Client: Which surface of the target, bacterial large ribosomal subunit protein bL17, does my antibody Fv cover?

Target: MKKLNVNAAHRLSMMRGMAESIIMTEKIETTVAKAKFLRGFVEKIITTAKASGIHPRRQAARHIKSREAMAKLFKELGPRYKDRPGGYTRIIRLGSRQGDGAQICRIELVK

Starting Fv: VH: EVQLVQSGAEVKKPGASVKVSCKASGYTFTNNFMYWVRQAPGQGLEWIGEIGLKYGTANFNEKFKSRATLTVDTSTSTAYLELSSLRSEDTAVYYCARYMSFDYWGQGTLVTVSS VL: DIQMTQSPSSLSASVGDRVTITCKASQNIRRDLAWFQQKPGKAPKGLIRSASTLQSGVPSRFSGSGSGTDFTLTISSLQPEDFATYYCQQYYKDPWTFGQGTKVEIK

Computed backbone of the complex, before any changes:
Amino acid sequence: MKKLNVNAAHRLSMMRGMAESIIMTEKIETTVAKAKFLRGFVEKIITTAKASGIHPRRQAARHIKSREAMAKLFKELGPRYKDRPGGYTRIIRLGSRQGDGAQICRIELVK
Amino acid sequence: EVQLVQSGAEVKKPGASVKVSCKASGYTFTNNFMYWVRQAPGQGLEWIGEIGLKYGTANFNEKFKSRATLTVDTSTSTAYLELSSLRSEDTAVYYCARYMSFDYWGQGTLVTVSS
Amino acid sequence: DIQMTQSPSSLSASVGDRVTITCKASQNIRRDLAWFQQKPGKAPKGLIRSASTLQSGVPSRFSGSGSGTDFTLTISSLQPEDFATYYCQQYYKDPWTFGQGTKVEIK
Repeated sequence: MKKLNVNAAHRLSMMRGMAESIIMTEKIETTVAKAKFLRGFVEKIITTAKASGIHPRRQAARHIKSREAMAKLFKELGPRYKDRPGGYTRIIRLGSRQGDGAQICRIELVK
Repeated sequence: EVQLVQSGAEVKKPGASVKVSCKASGYTFTNNFMYWVRQAPGQGLEWIGEIGLKYGTANFNEKFKSRATLTVDTSTSTAYLELSSLRSEDTAVYYCARYMSFDYWGQGTLVTVSS
Repeated sequence: DIQMTQSPSSLSASVGDRVTITCKASQNIRRDLAWFQQKPGKAPKGLIRSASTLQSGVPSRFSGSGSGTDFTLTISSLQPEDFATYYCQQYYKDPWTFGQGTKVEIK
């Protein structure tokens, strides 16, 4: 399985952007390699959003800059998964892309 | 600002095919999905399907699966709906819309199927 | 498929009236419900997502409520530009489905 071929700062920037997308749209198309990193990243952010107060909001704000995404995260996603201990996303494999053979998937929020 | 601009109206005969385009601008045309919906004259809305904007993975309302094709051209930020084996009941305005909440819609493309 | 049933099919109202439109889903859709406004000859415009969240630029006189199967769109004080057809739509399960629409007309 191919590793993400980016430096740590670029990877973090990419994960933050993808996390905002999945929070807002609840489904994105990506590679399996990126989806595995994103799953852990966004699920931690959703877990943070299950708690109340300024500390959880400050923690999430380190990664989520959009006011719309922050609002959805705390008003909708946190409450949605309050009673779920984890596993808020799933990865659905969709085949390989031409060229480098990377496996393509959909990562989406669990219903 | 977000814009979805669709191709112009089409008149087709039964049995023909039509291809409707939707060019997106004003947001990142990447990892998200484009959605297709139609509205027959004087009637409600009907979901046709969706396509991923980066890799072109499509999902369809089963009603259309055998006749509909969704494609995307990332170099022009344009999504396409092709509907084959047209019937008179396919006469409708066809819309593209972004995101699952359909926050922005194209202006619509009237497809008229008549003898 | 999840059936979405709106009530009423049409209504007549005056400027300043409070208007309430209901939408019932044939099964639990959580809060995965959107509301749209459509004027004649125009594309629909998103009003509300996630049952109660206003889309950007939508006036605060619009509000949504509900969860599960029963949902409501309310216009607190109807304005001239609000005479239109309104649709609910579930995005909980494929195929995504719409209500039949509610036409709000001038009394």

Consultant: VH lies over the strand from Lys27 to Thr30 and neighbouring Leu94, Arg97, Ile104 and Arg106. VL reaches helical Glu76 and Arg80, and the terminal Lys111. Antibody residues carry VH or VL, numbered sequentially along each chain; unlabelled residues are the target's. All structures and binding effects here are computed estimates, with nothing measured. Each round is compared with the template, the best design so far, which changes only when beaten.

Client: Do VH Leu53→Phe, VL Arg49→Lys and VL Tyr92→Ser weaken binding?

Consultant: Yes, they are predicted to. VL Lys49 gains a salt bridge with Glu76, and VH position 53 stays peripheral. However, VL Ser92 loses the tyrosine's packing and backbone hydrogen bond with Lys111, which may outweigh the gain.

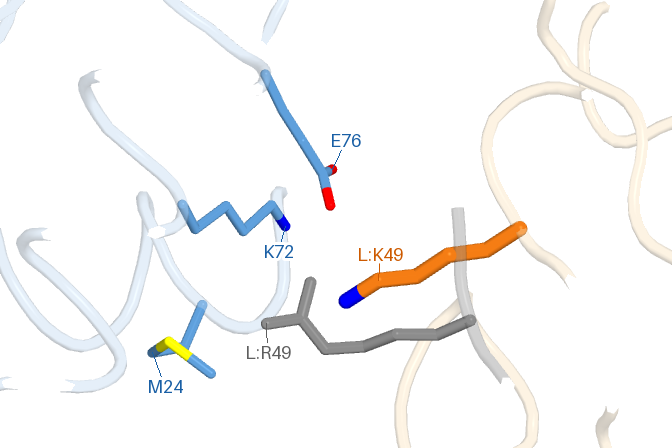
VL Arg49→Lys near Met24, Lys72 and Glu76, with the old side chain gray, the new one orange and target residues blue. Only one of the repeated predictions is pictured each time, with dashes for its possible hydrogen bonds; only those that persist from model to model count as bonds in the text.

Client: I'm tempted to drop VH Gly52→Ala with VH Tyr55→Asn. Would I miss a better binder?

Consultant: No, drop it; predicted binding declines sharply, with no reliable docking. VH Tyr55 packs against Glu29, Thr30 and Ile104 and hydrogen-bonds to Arg97, a span asparagine probably cannot cover. Replacing VH Gly52, beside Glu29, may also strain CDR-H2.

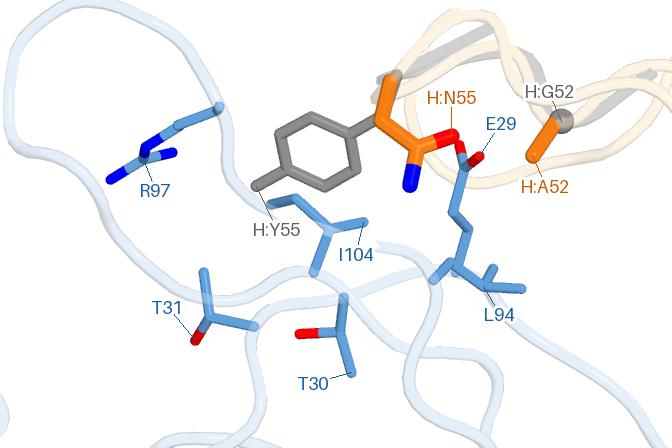
VH Tyr55→Asn and Gly52→Ala overlaid on the template's pose, near Glu29, Thr30, Arg97 and Ile104.

Client: Is binding impaired by VH Asn31→Gln, VL Ser50→Gly and VL Trp96→Glu?

Consultant: No, it's predicted to be preserved, and the template stays. The longer VH Gln31 settles against Ile28, while VL Gly50 gives up a hydrogen bond to Glu76. VL Glu96 loses only a glancing contact with Lys27. Small gains and losses may cancel.

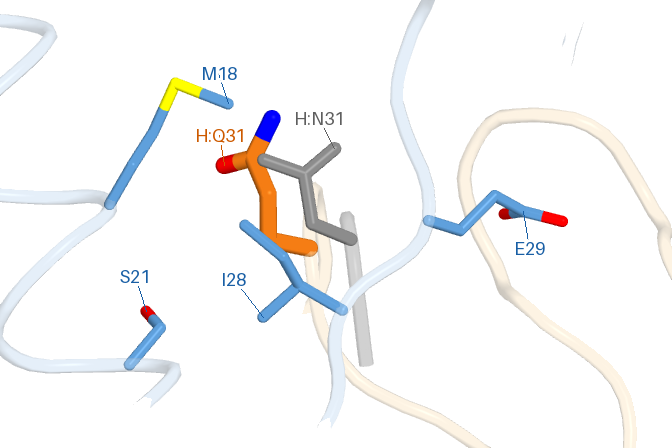
VH Asn31→Gln near Met18, Ser21, Ile28 and Glu29.

Client: Is complex formation favoured or disfavoured by VH Gly52→Asn, VL Ser50→Ile and VL Tyr92→Gln?

Consultant: Strongly disfavoured in the prediction, which finds no convincing complex. Isoleucine cannot supply VL Ser50's hydrogen bond to Glu76, glutamine lacks VL Tyr92's ring against Lys111, and VH position 52 again loses glycine's flexibility. Any could contribute.

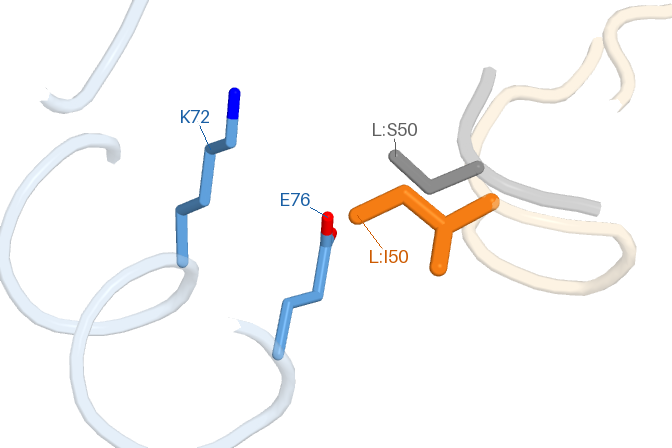
VL Ser50→Ile overlaid on the template's pose, near Lys72 and Glu76.

Client: Should VH Asn31→Arg with VH Phe33→Tyr be considered a downgrade?

Consultant: No, a predicted upgrade, and both enter the template. Where asparagine only brushed the strand, VH Arg31 lies against helical Gly17, Met18 and Ser21. VH Tyr33 keeps phenylalanine's contacts with Lys27, Ile28, Glu29 and Arg106, though VH Glu50 loses its salt bridge to Arg106. Arginine's reach is a plausible explanation, but neither mutation is tested alone.

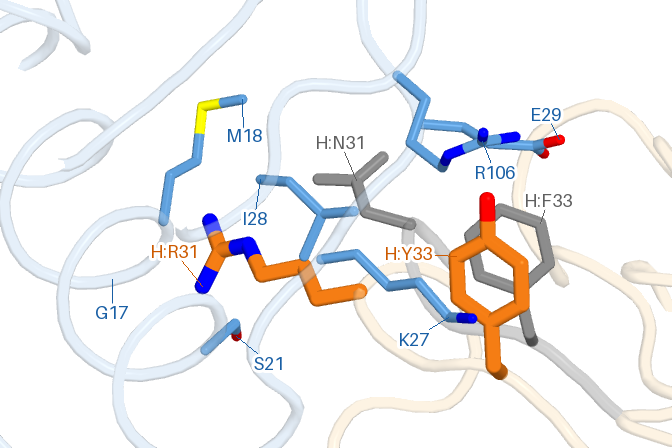
VH Asn31→Arg and Phe33→Tyr near Gly17, Met18, Ser21, Lys27, Ile28 and Arg106.

Client: Do VH Tyr99→Ile and VL Tyr92→Thr weaken binding?

Consultant: Yes, according to the model. VH Tyr99 rests on Met24 and Thr25, whereas the shorter isoleucine makes no lasting contact. VL Thr92 loses the backbone hydrogen bond to Lys111. VH Ser101 and VH Phe102 move against Met24, apparently without making up for the missing rings.

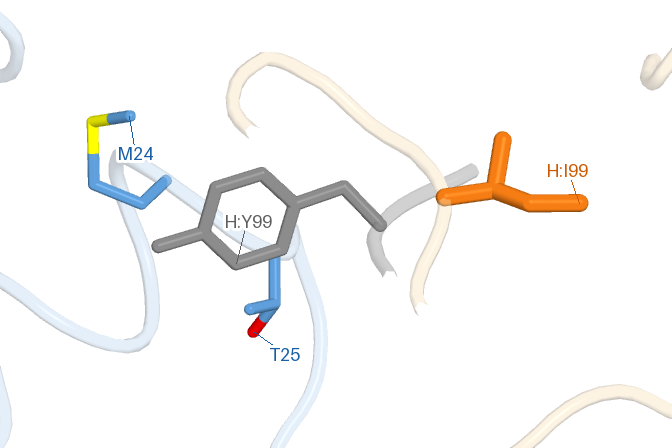
VH Tyr99→Ile near Met24 and Thr25.

Client: Would dropping VH Met100→Tyr with VL Arg49→Asp mean missing a better binder?

Consultant: No, drop it; expected binding falls steeply, and the Fv has no dependable placement. In this template, framework residue VL Arg49 forms a salt bridge with Glu76, which aspartate would probably repel. A rigid tyrosine may also fit poorly where VH Met100 meets Glu26.

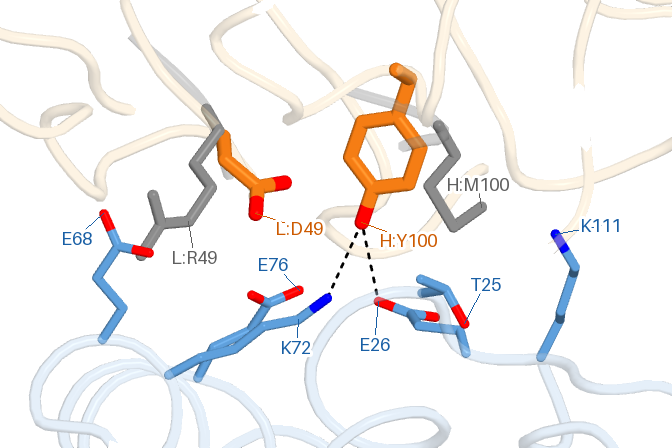
VH Met100→Tyr and VL Arg49→Asp near Thr25, Glu26, Lys72 and Glu76.

Client: Is binding impaired by VH Tyr55→Arg and VH Arg98→Gly?

Consultant: Yes, severely in the prediction, leaving the docking uncertain. The first removes the ring on Glu29, Thr30 and Ile104 and would put positive charge near Arg97. VH Arg98 hardly reaches Glu68, but glycine there could loosen CDR-H3.

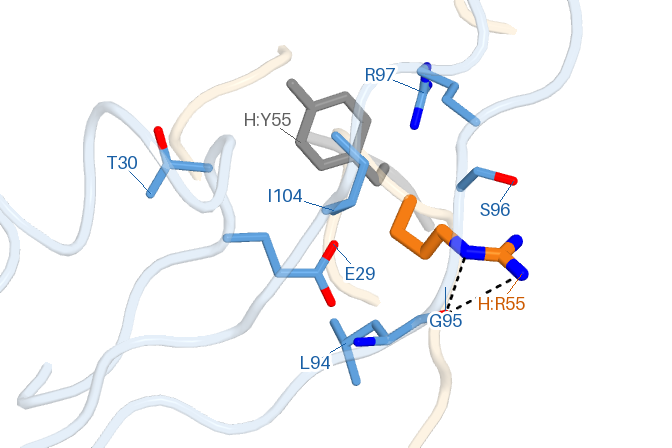
VH Tyr55→Arg near Glu29, Thr30, Arg97 and Ile104.

Client: Do VH Leu53→Thr, VH Thr57→Met and VL Asp32→Phe favour or disfavour complex formation?

Consultant: The model favours it, so all three join the template. VH Met57 loses threonine's side-chain hydrogen bond to Glu29 but keeps the backbone one, and extends its packing from Leu94 to Glu29 and Ile104. VL Phe32 trades a salt bridge with Lys111 for packing against Arg80 and Lys111, whose long side chains offer nonpolar surface. VH Thr53 remains peripheral. Together, these suggest that broader packing can repay lost polar contacts.

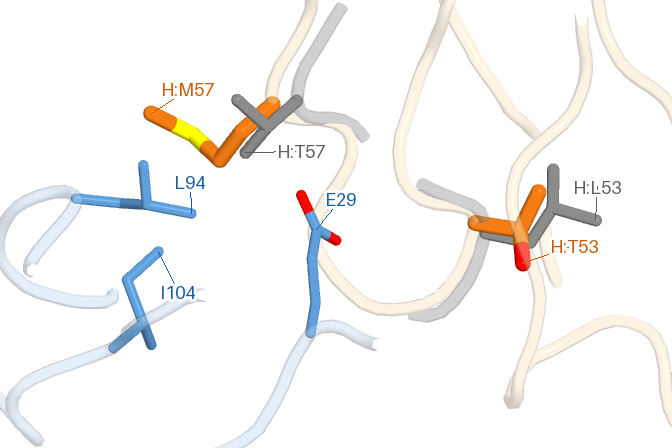
VH Thr57→Met and Leu53→Thr near Glu29, Leu94 and Ile104.

Client: Is the variant with VH Tyr33→Arg, VL Phe32→Leu and VL Arg49→Leu a downgrade?

Consultant: Yes, a large predicted downgrade, without a trustworthy binding arrangement. VH Arg33 would replace a ring with positive charge near Lys27 and Arg106. VL Leu32 offers Arg80 and Lys111 less surface, and VL Leu49 cannot pair with Glu76. Their shares can't be separated.

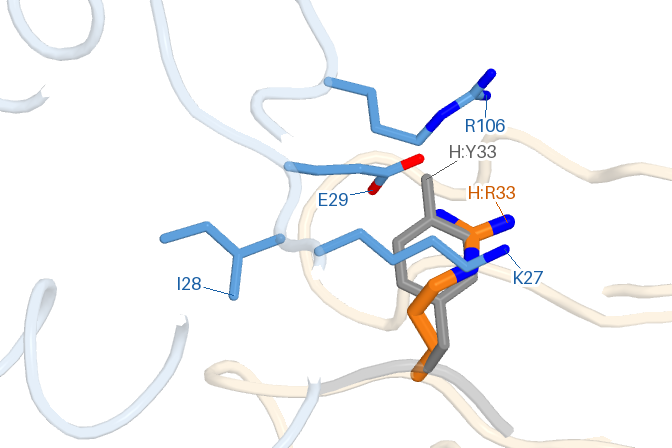
VH Tyr33→Arg overlaid on the template's pose, near Lys27, Ile28, Glu29 and Arg106.

Client: Do VH Lys54→Asn, VL Arg30→Ala and VL Thr53→Asn weaken binding?

Consultant: Yes, computed binding is weaker. VH Asn54 hydrogen-bonds to Glu29's backbone but lacks lysine's packing there. VL Ala30 loses arginine's hydrogen bond to Arg80's backbone, and VL Asn53 only grazes Glu76, where threonine packed. Several modest losses probably add up.

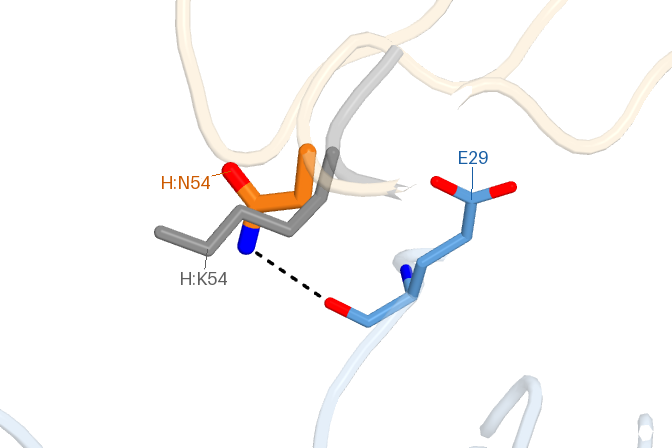
VH Lys54→Asn beside Glu29.

Client: I'm tempted to drop VH Tyr33→Phe with VH Gly52→Ser. Would I miss a better binder?

Consultant: No; predicted binding drops heavily, and no clear docking emerges. Phenylalanine at VH position 33 covered Lys27 to Glu29 and Arg106 in the starting design, so I suspect the serine. Every variant replacing VH Gly52 has fared this way, suggesting little room or a need for glycine's backbone angles, though each carries other mutations.

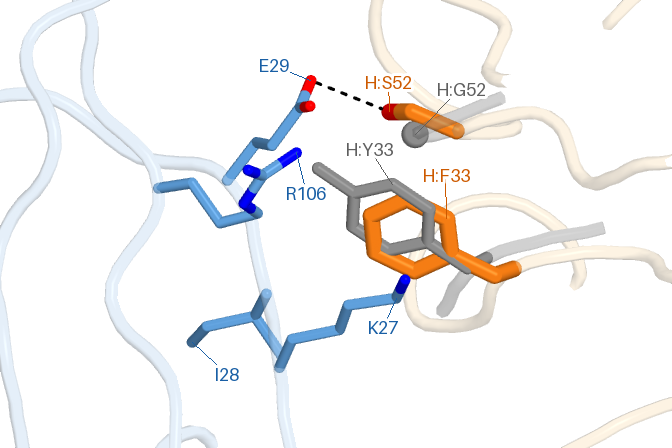
VH Tyr33→Phe and Gly52→Ser near Lys27, Ile28, Glu29 and Arg106.

Client: Is binding impaired by VH Asn32→Ser, VH Ala58→Pro and VH Met100→Pro?

Consultant: Not at all; it's predicted to be enhanced, making this the template. VH Pro100 sits on Thr25 and Glu26, where methionine reached Glu26, Lys27 and Lys111. VH Ser32 eases off Thr25, and VH position 58 stays clear of the target. The contacts don't explain the gain; the prolines might stiffen their loops in a useful shape.

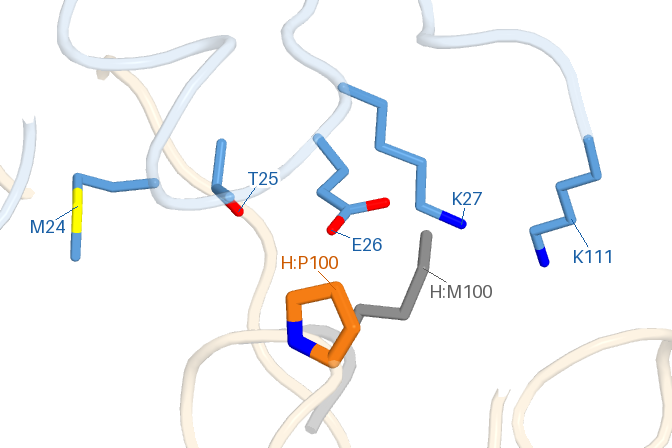
VH Met100→Pro near Thr25, Glu26, Lys27 and Lys111.

Client: Is complex formation favoured or disfavoured by VH Gly56→Ala and VL Ser50→Ala?

Consultant: Heavily disfavoured in the model. VH Ala56 keeps its backbone hydrogen bond to Glu29, but VH Lys54 loses its bond and packing there and approaches the like-charged Lys34. VL Ala50 loses serine's packing on Glu76. Since an earlier variant tolerated glycine at VL position 50, a distorted CDR-H2 turn seems the likelier cause.

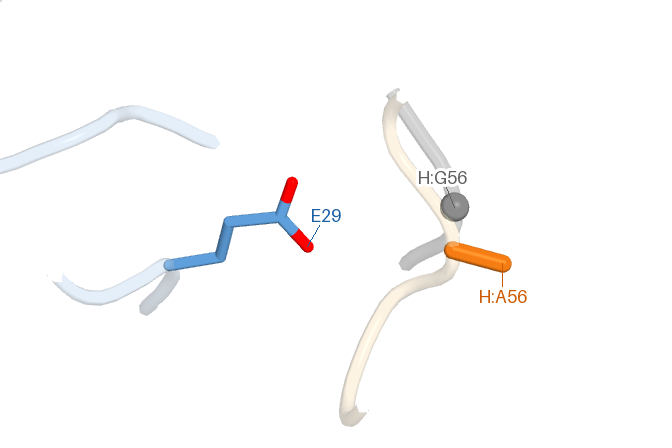
VH Gly56→Ala beside Glu29.

Client: Should VH Tyr33→Phe, VH Tyr55→Phe and VH Pro100→Met count as a downgrade?

Consultant: Yes, a large predicted one, and the Fv shifts on the target. VH Phe33 moves to Ile92 while keeping Arg106, and VH Met100 takes over Lys27 to Glu29. VH Phe55 leaves the tyrosine's site and merely skims Arg90. The other two mutations restore residues that earlier templates accommodated, so the missing hydroxyl at VH position 55, which bonded to Arg97, is my main suspect.

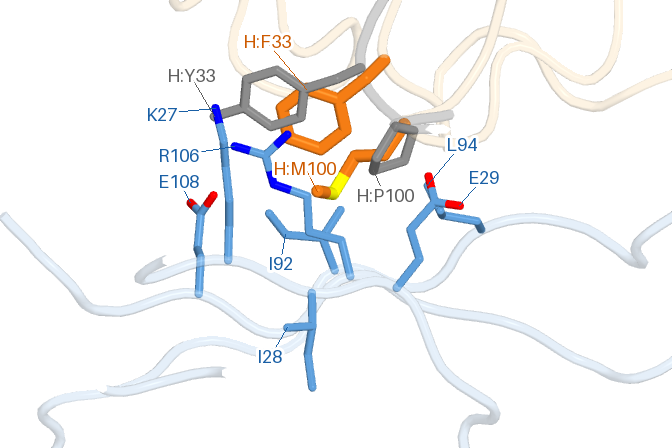
VH Tyr33→Phe and Pro100→Met near Lys27, Glu29, Ile92 and Arg106, with the old binder overlaid on the new pose.

Client: Which design comes out best?

Consultant: The template from round thirteen, predicted to bind far better than the start, with a confidently modelled interface. It carries VH Asn31→Arg, Asn32→Ser, Phe33→Tyr, Leu53→Thr, Thr57→Met, Ala58→Pro and Met100→Pro, plus VL Asp32→Phe.

Final Fv: VH: EVQLVQSGAEVKKPGASVKVSCKASGYTFTRSYMYWVRQAPGQGLEWIGEIGTKYGMPNFNEKFKSRATLTVDTSTSTAYLELSSLRSEDTAVYYCARYPSFDYWGQGTLVTVSS VL: DIQMTQSPSSLSASVGDRVTITCKASQNIRRFLAWFQQKPGKAPKGLIRSASTLQSGVPSRFSGSGSGTDFTLTISSLQPEDFATYYCQQYYKDPWTFGQGTKVEIK

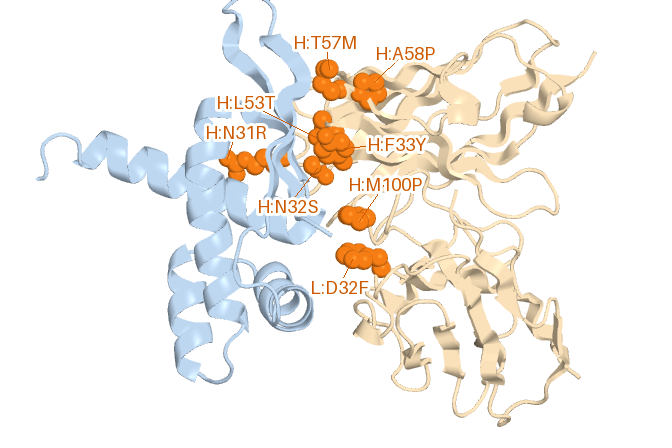
The final complex, with the target pale blue, the binder pale orange and side chains that differ from the start as orange spheres.

Client: So what does this target want from a binder?

Consultant: The predictions favour a CDR-H2 whose backbone, from VH Lys54 to VH Met57, hydrogen-bonds to Glu29. That loop does best with glycines at VH 52 and 56, VH Tyr55 bonding to Arg97, and a long nonpolar side chain at VH 57 over Leu94 and Ile104. Nearby, they favour an aromatic ring at VH 33, VH Glu50 paired with Lys27, VH Arg31 reaching the helix, and VH Tyr99 and VH Pro100 over Met24 to Glu26. On the other chain, they favour VL Arg49 against Glu76, with VL Arg30, VL Phe32 and VL Tyr92 around Lys111.

They argue against filling those glycine positions, shrinking the contacting rings, putting positive charge at VH 33 or 55, or facing Glu76 with an acid. Because the mutations come in groups, each single-position preference remains an inference.